Scientist: The target is a universal stress protein from Chloroflexota: MSLPYRRILLPLDGSETAAQALPHAQELAAQSGAELVLFQVIREQGDEMMFTPELQIRQPGVIQQEVLTEHASHVLQRLADSLALHKIPAKVILDTGDPAEKIVDYAANHAIDLIVMSTHGRTGLARWAYGSVAGKVLGAAPCPVLLVRPELTSGK

The starting design is a 77-residue minibinder: MRMYRFDVEYDPATGRYRLKADRLREDDEPEPVPPIEKDGDSPAEVILAALRELRGDADVVILDPLRIVDEVGVRPQ

The two are predicted to dock like this:
């Protein structure tokens, strides 16, 4: 009776490669009756001053980070609204910092029972390769990880 | 770490999806365990059925892209 997943974590980063995990996470959530957590970590901007030409001022990079975070929030919220049309409960979570650390921390503290995420890996047991985020998540994840290998499409 | 590879195929002749789950072995492990096989009406159906059968025996599952059987492919069969 512990087999239906209740809460599935889907890390995204705005790339098409990461997005290929979404159809799988979506269908698993639908068939399990699970909530799907759309999780994106925005790269932390430093303390350096950034020039904003439109205003002829310099401002901290954290302000640009807030703009990028708000944009990502709107994108993920549209996705969550689409999932709601398919009766899949969805939650949007944005964080800043190191993606692997934040993914592991969120999974450990929010009852995530499956992580579904993309990889850049190659086939082969002894030589399996995946991106640095996926590799770090595998080493520390508090729950099973479903790694989706992206489909390579010709000509596009 | 116990890793499995899921390979899902769509067969247009039957309209069904078939999953094969193989345990990824280390070099010094005993003879391979027979693969888990599932069939169903969607990729998620067969993936979920295989995950349910594994029941926590899998720490990592690697899912390869969907294949279509009636195309000329790299599969020997």
């Amino acid at each position: 009776m512990s087999l239906p997943y209740r809460r599935i974590l889907l890390p995204l980063d705005g790339s098409e490669t990461a997005a290929q995990a979404l159809p799988h996470a979506q269908e698993l959530a639908a068939q399990s009756g699970a909530e799907l957590v759309l999780f994106q970590v925005i790269r932390e901007q430093g303390d350096e001053m950034m020039f904003t030409p439109e205003l002829q001022i310099r401002q901290p990079g954290v302000i640009q980070q807030e703009v990028l975070t708000e944009h990502a929030s709107h994108v993920l919220q549209r996705l969550a609204d689409s999932l709601a049309l398919h009766k899949i409960p969805a939650k949007v979570i944005l964080d800043t910092g190191d993606p692997a650390e934040k993914i592991v921390d969120y999974a450990a503290n929010h009852a995530i029972d499956l992580i579904v995420m993309s990889t850049h890996g190659r086939t082969g047991l002894a030589r399996w390769a995946y991106g640095s985020v996926a590799g770090k998540v595998l080493g520390a994840a508090p729950c099973p990880v479903l790694l989706v290998r992206p489909e390579l499409t010709s000509g596009k | 770490m116990r890793m499995y590879r899921f390979d899902v195929e769509y067969d247009p002749a039957t309209g069904r999806y078939r999953l094969k789950a193989d345990r990824l072995r280390e070099d010094d492990e005993p003879e391979p365990v027979p693969p888990i096989e599932k069939d169903g009406d969607s990729p998620a159906e067969v993936i979920l059925a295989a995950l349910r059968e594994l029941r926590g025996d899998a720490d990592v599952v690697i899912l390869d892209p969907l294949r279509i059987v009636d195309e000329v492919g790299v599969r020997p069969q």

Where do they meet?

Colleague: The binder's fourth strand pairs with the target through backbone hydrogen bonds to V145, L147 and R149. Its first helix lies against target Y5, E27, L28 and Q31. All structures and outcomes here come from computational prediction, with nothing measured in a lab.

Scientist: What does P43R do, at the start of the binder's helix?

Colleague: Computed binding goes down. Proline only grazes target E27, and with arginine the binder has no reliable placement. That faint original contact doesn't explain the loss.

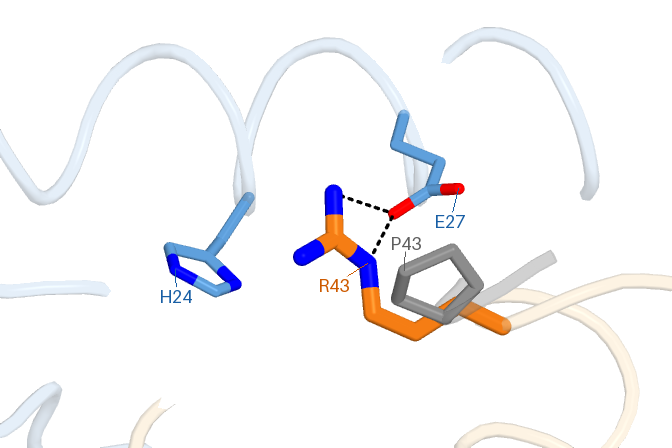
P43R beside target H24 and E27, with the old side chain gray, the new one orange and target residues blue. These views use one predicted model apiece and draw its polar contacts as dashes; some don't hold up in repeat predictions, and the text doesn't count them.

Scientist: And L63P, in the fourth strand?

Colleague: That variant is expected to be a much weaker binder. Leucine rests against target H24 and V148 while its backbone bonds to L147 and R149. With proline, the pose is uncertain. Proline lacks an amide hydrogen and restricts the backbone, so it probably disrupts strand pairing.

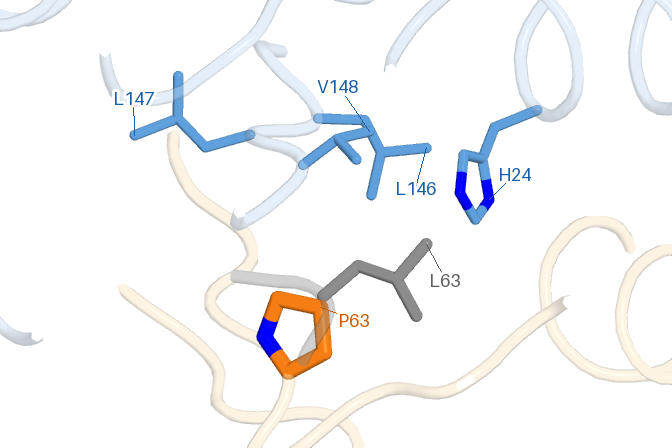
L63P with target H24, L146, L147 and V148.

Scientist: How does P43K fare in the helix?

Colleague: It is expected to bind more weakly than the start. Proline's light touch on target E27 gives way to an unresolved arrangement, so a positive charge near that glutamate isn't enough in this design.

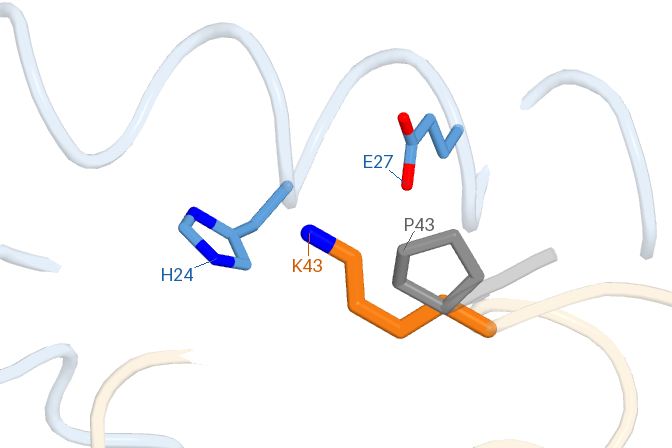
P43K near target H24 and E27.

Scientist: What about L48K, further along the helix?

Colleague: Computed binding falls sharply. Leucine nestles among target Y5, L28 and Q31. The lysine variant can't be placed with confidence, but burying a charge in that largely nonpolar patch would likely be costly.

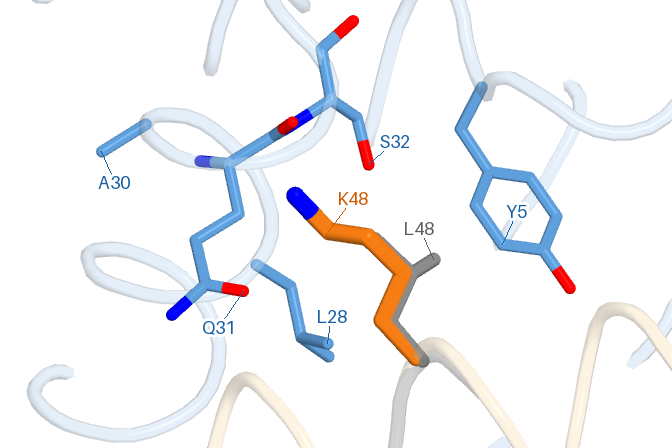
L48K, overlaid on the earlier design's pose, with target Y5, L28, Q31 and S32.

Scientist: And L48F at the same position?

Colleague: Predicted binding drops, though less than with lysine. No dependable pose replaces leucine's fit against target Y5, L28 and Q31. Phenylalanine is also hydrophobic, which suggests that size and shape matter here too.

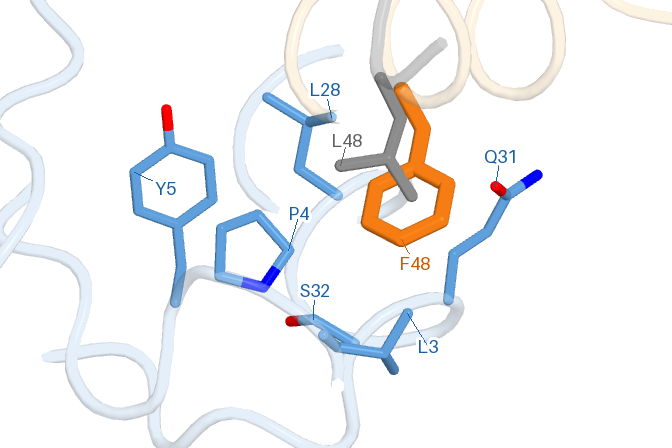
L48F among target Y5, L28, Q31 and S32.

Scientist: What happens with R52A, late in the helix?

Colleague: Computed binding is essentially unchanged. Neither arginine nor alanine keeps a lasting contact with the target in this design. The starting sequence remains the current lead.

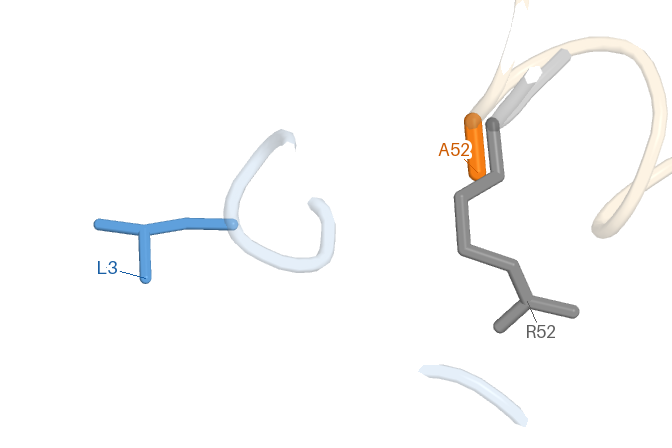
R52A with target L3.

Scientist: Back on the fourth strand, what does L63A do?

Colleague: It gives a weaker predicted binder, with an uncertain pose. Alanine can still make backbone hydrogen bonds, which may be why it costs less than proline, but it is probably too short to replace leucine against target H24 and V148.

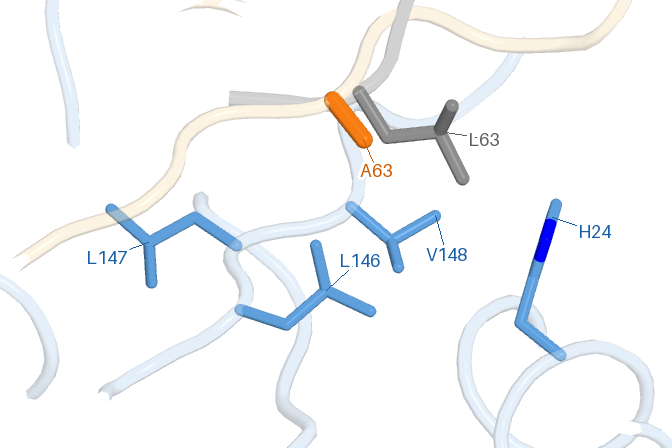
L63A beside target H24, L146, L147 and V148.

Scientist: How about A44V, early in the helix?

Colleague: Computed binding goes down. Alanine sits against target E27 and Q31, while valine leaves the docking unclear. Its branched side chain may crowd that spot, and it generally suits a helix less well.

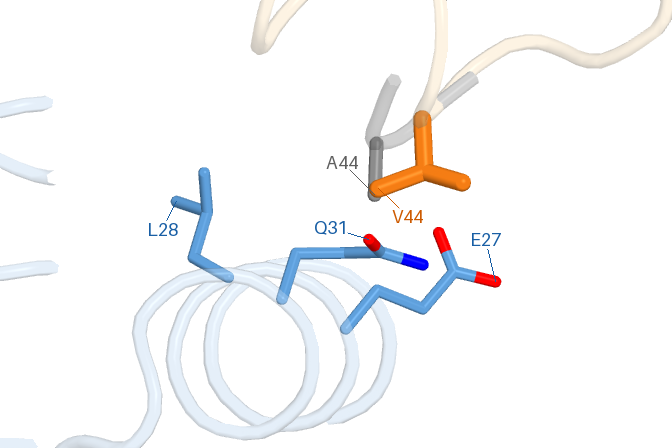
A44V with target E27, L28 and Q31.

Scientist: And L24A, in the binder's second strand?

Colleague: A weaker binder is expected. This leucine has no persistent target contact, yet the alanine variant lacks a trustworthy pose. The contacts don't explain it, though leucine may support the binder's own fold.

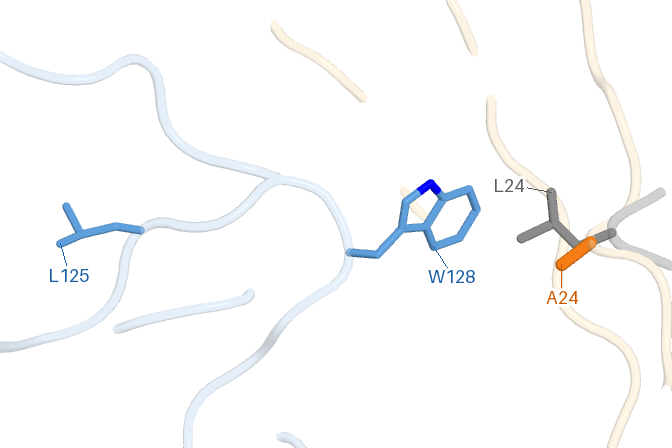
L24A with target L125 and W128.

Scientist: What does A44I do in the helix?

Colleague: It lowers computed binding. Alanine's fit against target E27 and Q31 again gives way to an uncertain complex. Isoleucine and valine both branch next to the backbone, so this position seems to prefer something small.

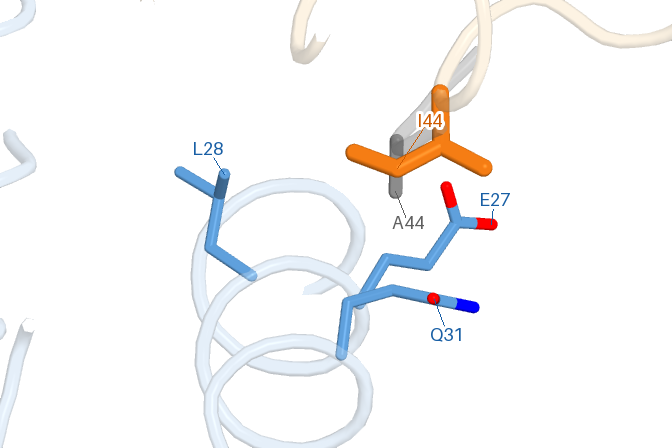
A44I beside target E27, L28 and Q31.

Scientist: What about I62Y, in the fourth strand?

Colleague: This variant is expected to be a much stronger binder. Isoleucine touches target W128 and R149, whereas tyrosine lies against Y130 and L147. Its broad ring plausibly fits that aromatic and aliphatic surface better. The substitution is kept, making this the current lead.

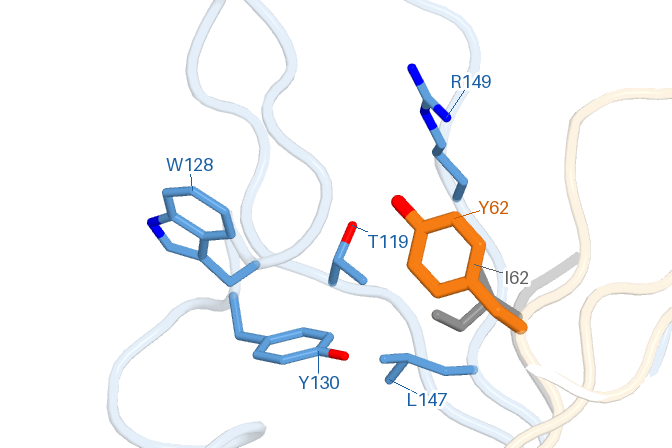
I62Y among target W128, Y130, L147 and R149.

Scientist: On that lead, what does V60T do in the same strand?

Colleague: Computed binding drops steeply. Both side chains contact target L138 and are similar in shape, but threonine swaps a methyl for a hydroxyl. The likely cost is a polar group pressed against a hydrophobic partner. Valine stays.

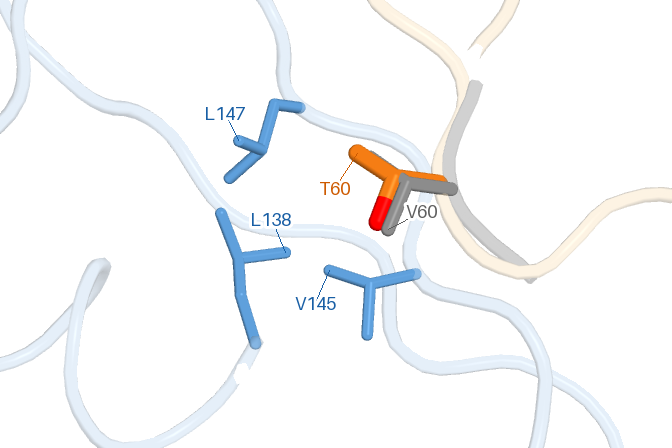
V60T with target L138, V145 and L147.

Scientist: And the helix substitution P43K, now with Y62 present?

Colleague: Computed binding goes up, and I62Y/P43K becomes the current lead. Proline has no sustained contact here, while lysine hydrogen-bonds to target H24 and forms a salt bridge with E27. Binder D64 does lose its salt bridge to target R149. Since this substitution hurts the starting design, Y62 may settle the complex enough for lysine to reach its partners.

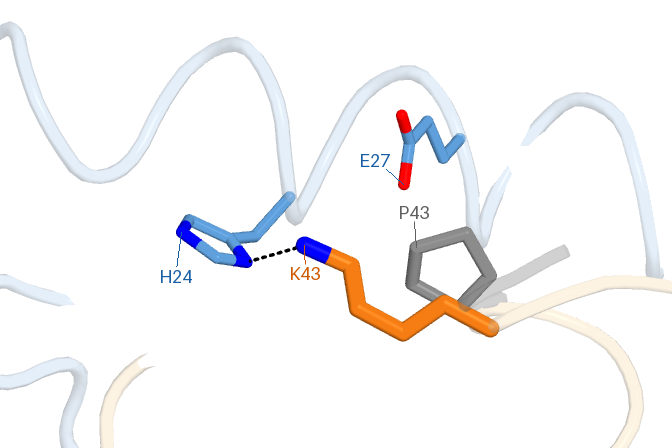
P43K with target H24 and E27.

Scientist: What about M1P, at the binder's amino terminus?

Colleague: A stronger binder is predicted, so it joins the current lead. Methionine touches target L138 and proline makes no regular contact, but elsewhere binder R52 gains a hydrogen bond to the backbone of target P4. The benefit may be indirect, and the contacts don't show how it arises.

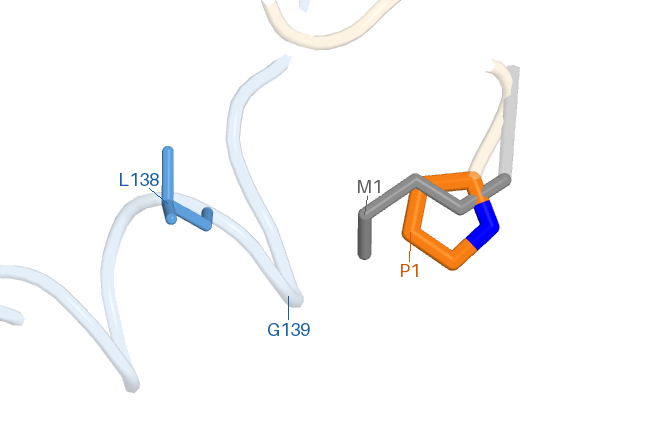
M1P near target L138 and G139.

Scientist: How does R52E fare in the helix?

Colleague: Computed binding goes far down. Arginine now lies along target L3, P4 and Y5 and bonds to the P4 backbone, whereas glutamate merely brushes S2 and L3. Binder L51 also loses its backbone hydrogen bond to target Y5, although L48 gains contact with target L28. Glutamate is shorter and cannot donate arginine's hydrogen bond, which probably loosens this end of the helix.

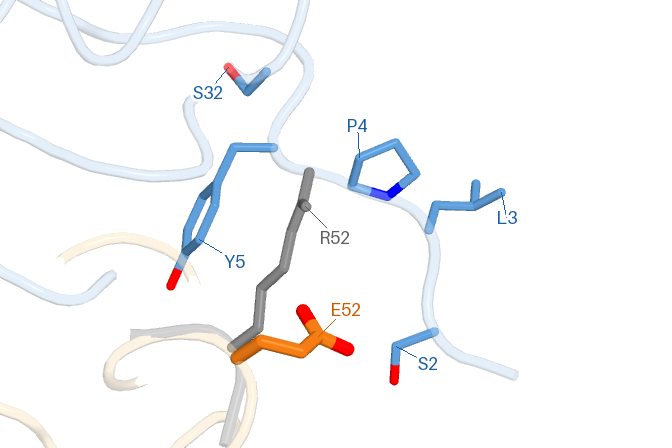
R52E with target S2, L3, P4 and Y5.

Scientist: And R5D, in the binder's first strand?

Colleague: It is expected to be a weaker binder. Arginine has no stable target contact, and aspartate only skims target R127. Those contacts leave the decline unexplained.

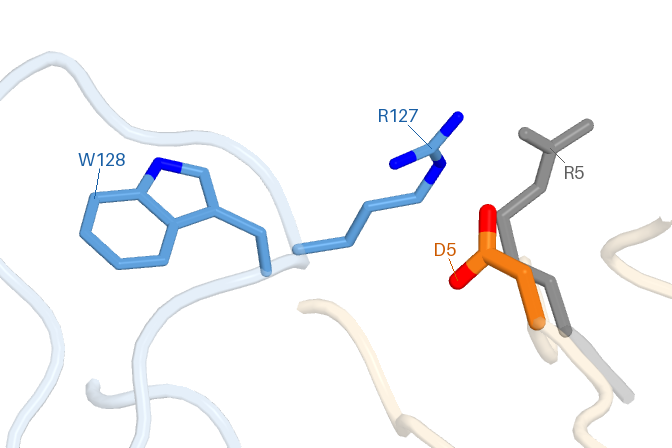
R5D near target R127 and W128.

Scientist: What does the reversal Y62I do in the fourth strand?

Colleague: Computed binding falls a long way. In the current lead, tyrosine contacts target W128, Y130 and L147 and hydrogen-bonds to Y130. Isoleucine touches Y130 and R149 without that bond. Binder L48 gains contact with target L28, but K43 loses its salt bridge to target E27, and L51 loses its bond to target Y5 and its contact with L114. This suggests that tyrosine helps seat the helix too.

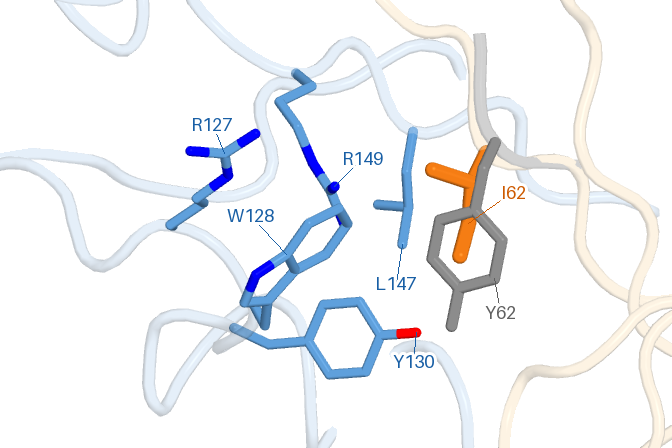
Y62I among target W128, Y130, L147 and R149.

Scientist: And L24Y, in the second strand?

Colleague: Predicted binding goes down. Neither residue holds a target contact, but binder R52 loses its hydrogen bond to target P4. As with alanine here, an effect through the binder's fold is possible.

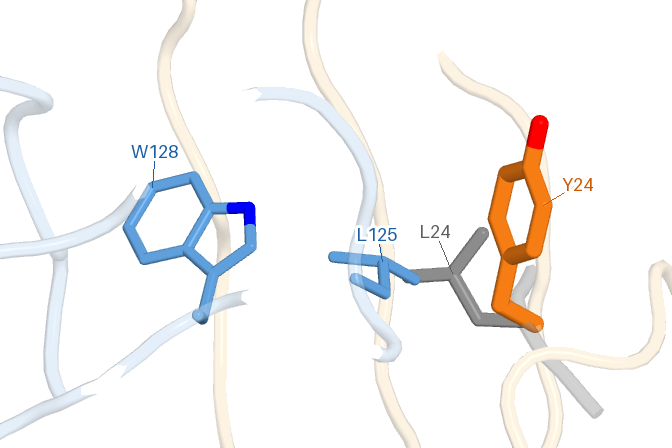
L24Y with target L125 and W128.

Scientist: Which design comes out best overall?

Colleague: M1P/P43K/I62Y, which has a confidently modelled interface and is expected to be a much stronger binder than the start: PRMYRFDVEYDPATGRYRLKADRLREDDEPEPVPPIEKDGDSKAEVILAALRELRGDADVVYLDPLRIVDEVGVRPQ

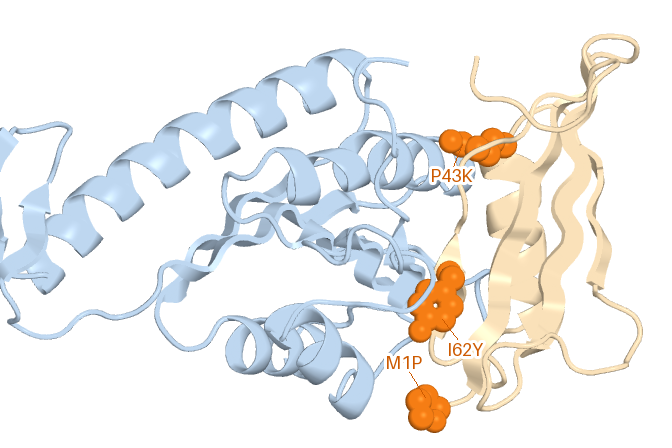
The final complex, with the target pale blue, the binder pale orange and the M1P/P43K/I62Y side chains as orange spheres.

Scientist: So what does this target want from a binder?

Colleague: The predictions favor a strand whose backbone pairs with target V145, L147 and R149. It carries nonpolar V60 against target L138, aromatic Y62 against target W128, Y130 and L147, and L63 against target H24.

On the binder's helix, they favor small A44 and aliphatic L48 facing the patch around target Y5, L28 and Q31. With Y62 present, K43 suits target H24 and E27. With P1 as well, R52 supplies a long hydrogen-bond donor for the backbone of target P4.

They disfavor proline or a very short side chain at binder position 63, a hydroxyl at 60, branching at 44, lysine or a bulky ring at 48, and an acid at 52. Binder R5 and L24 are best retained despite lacking steady target contacts. Because P43K changes direction with its background, each substitution needs judging in the design that will carry it.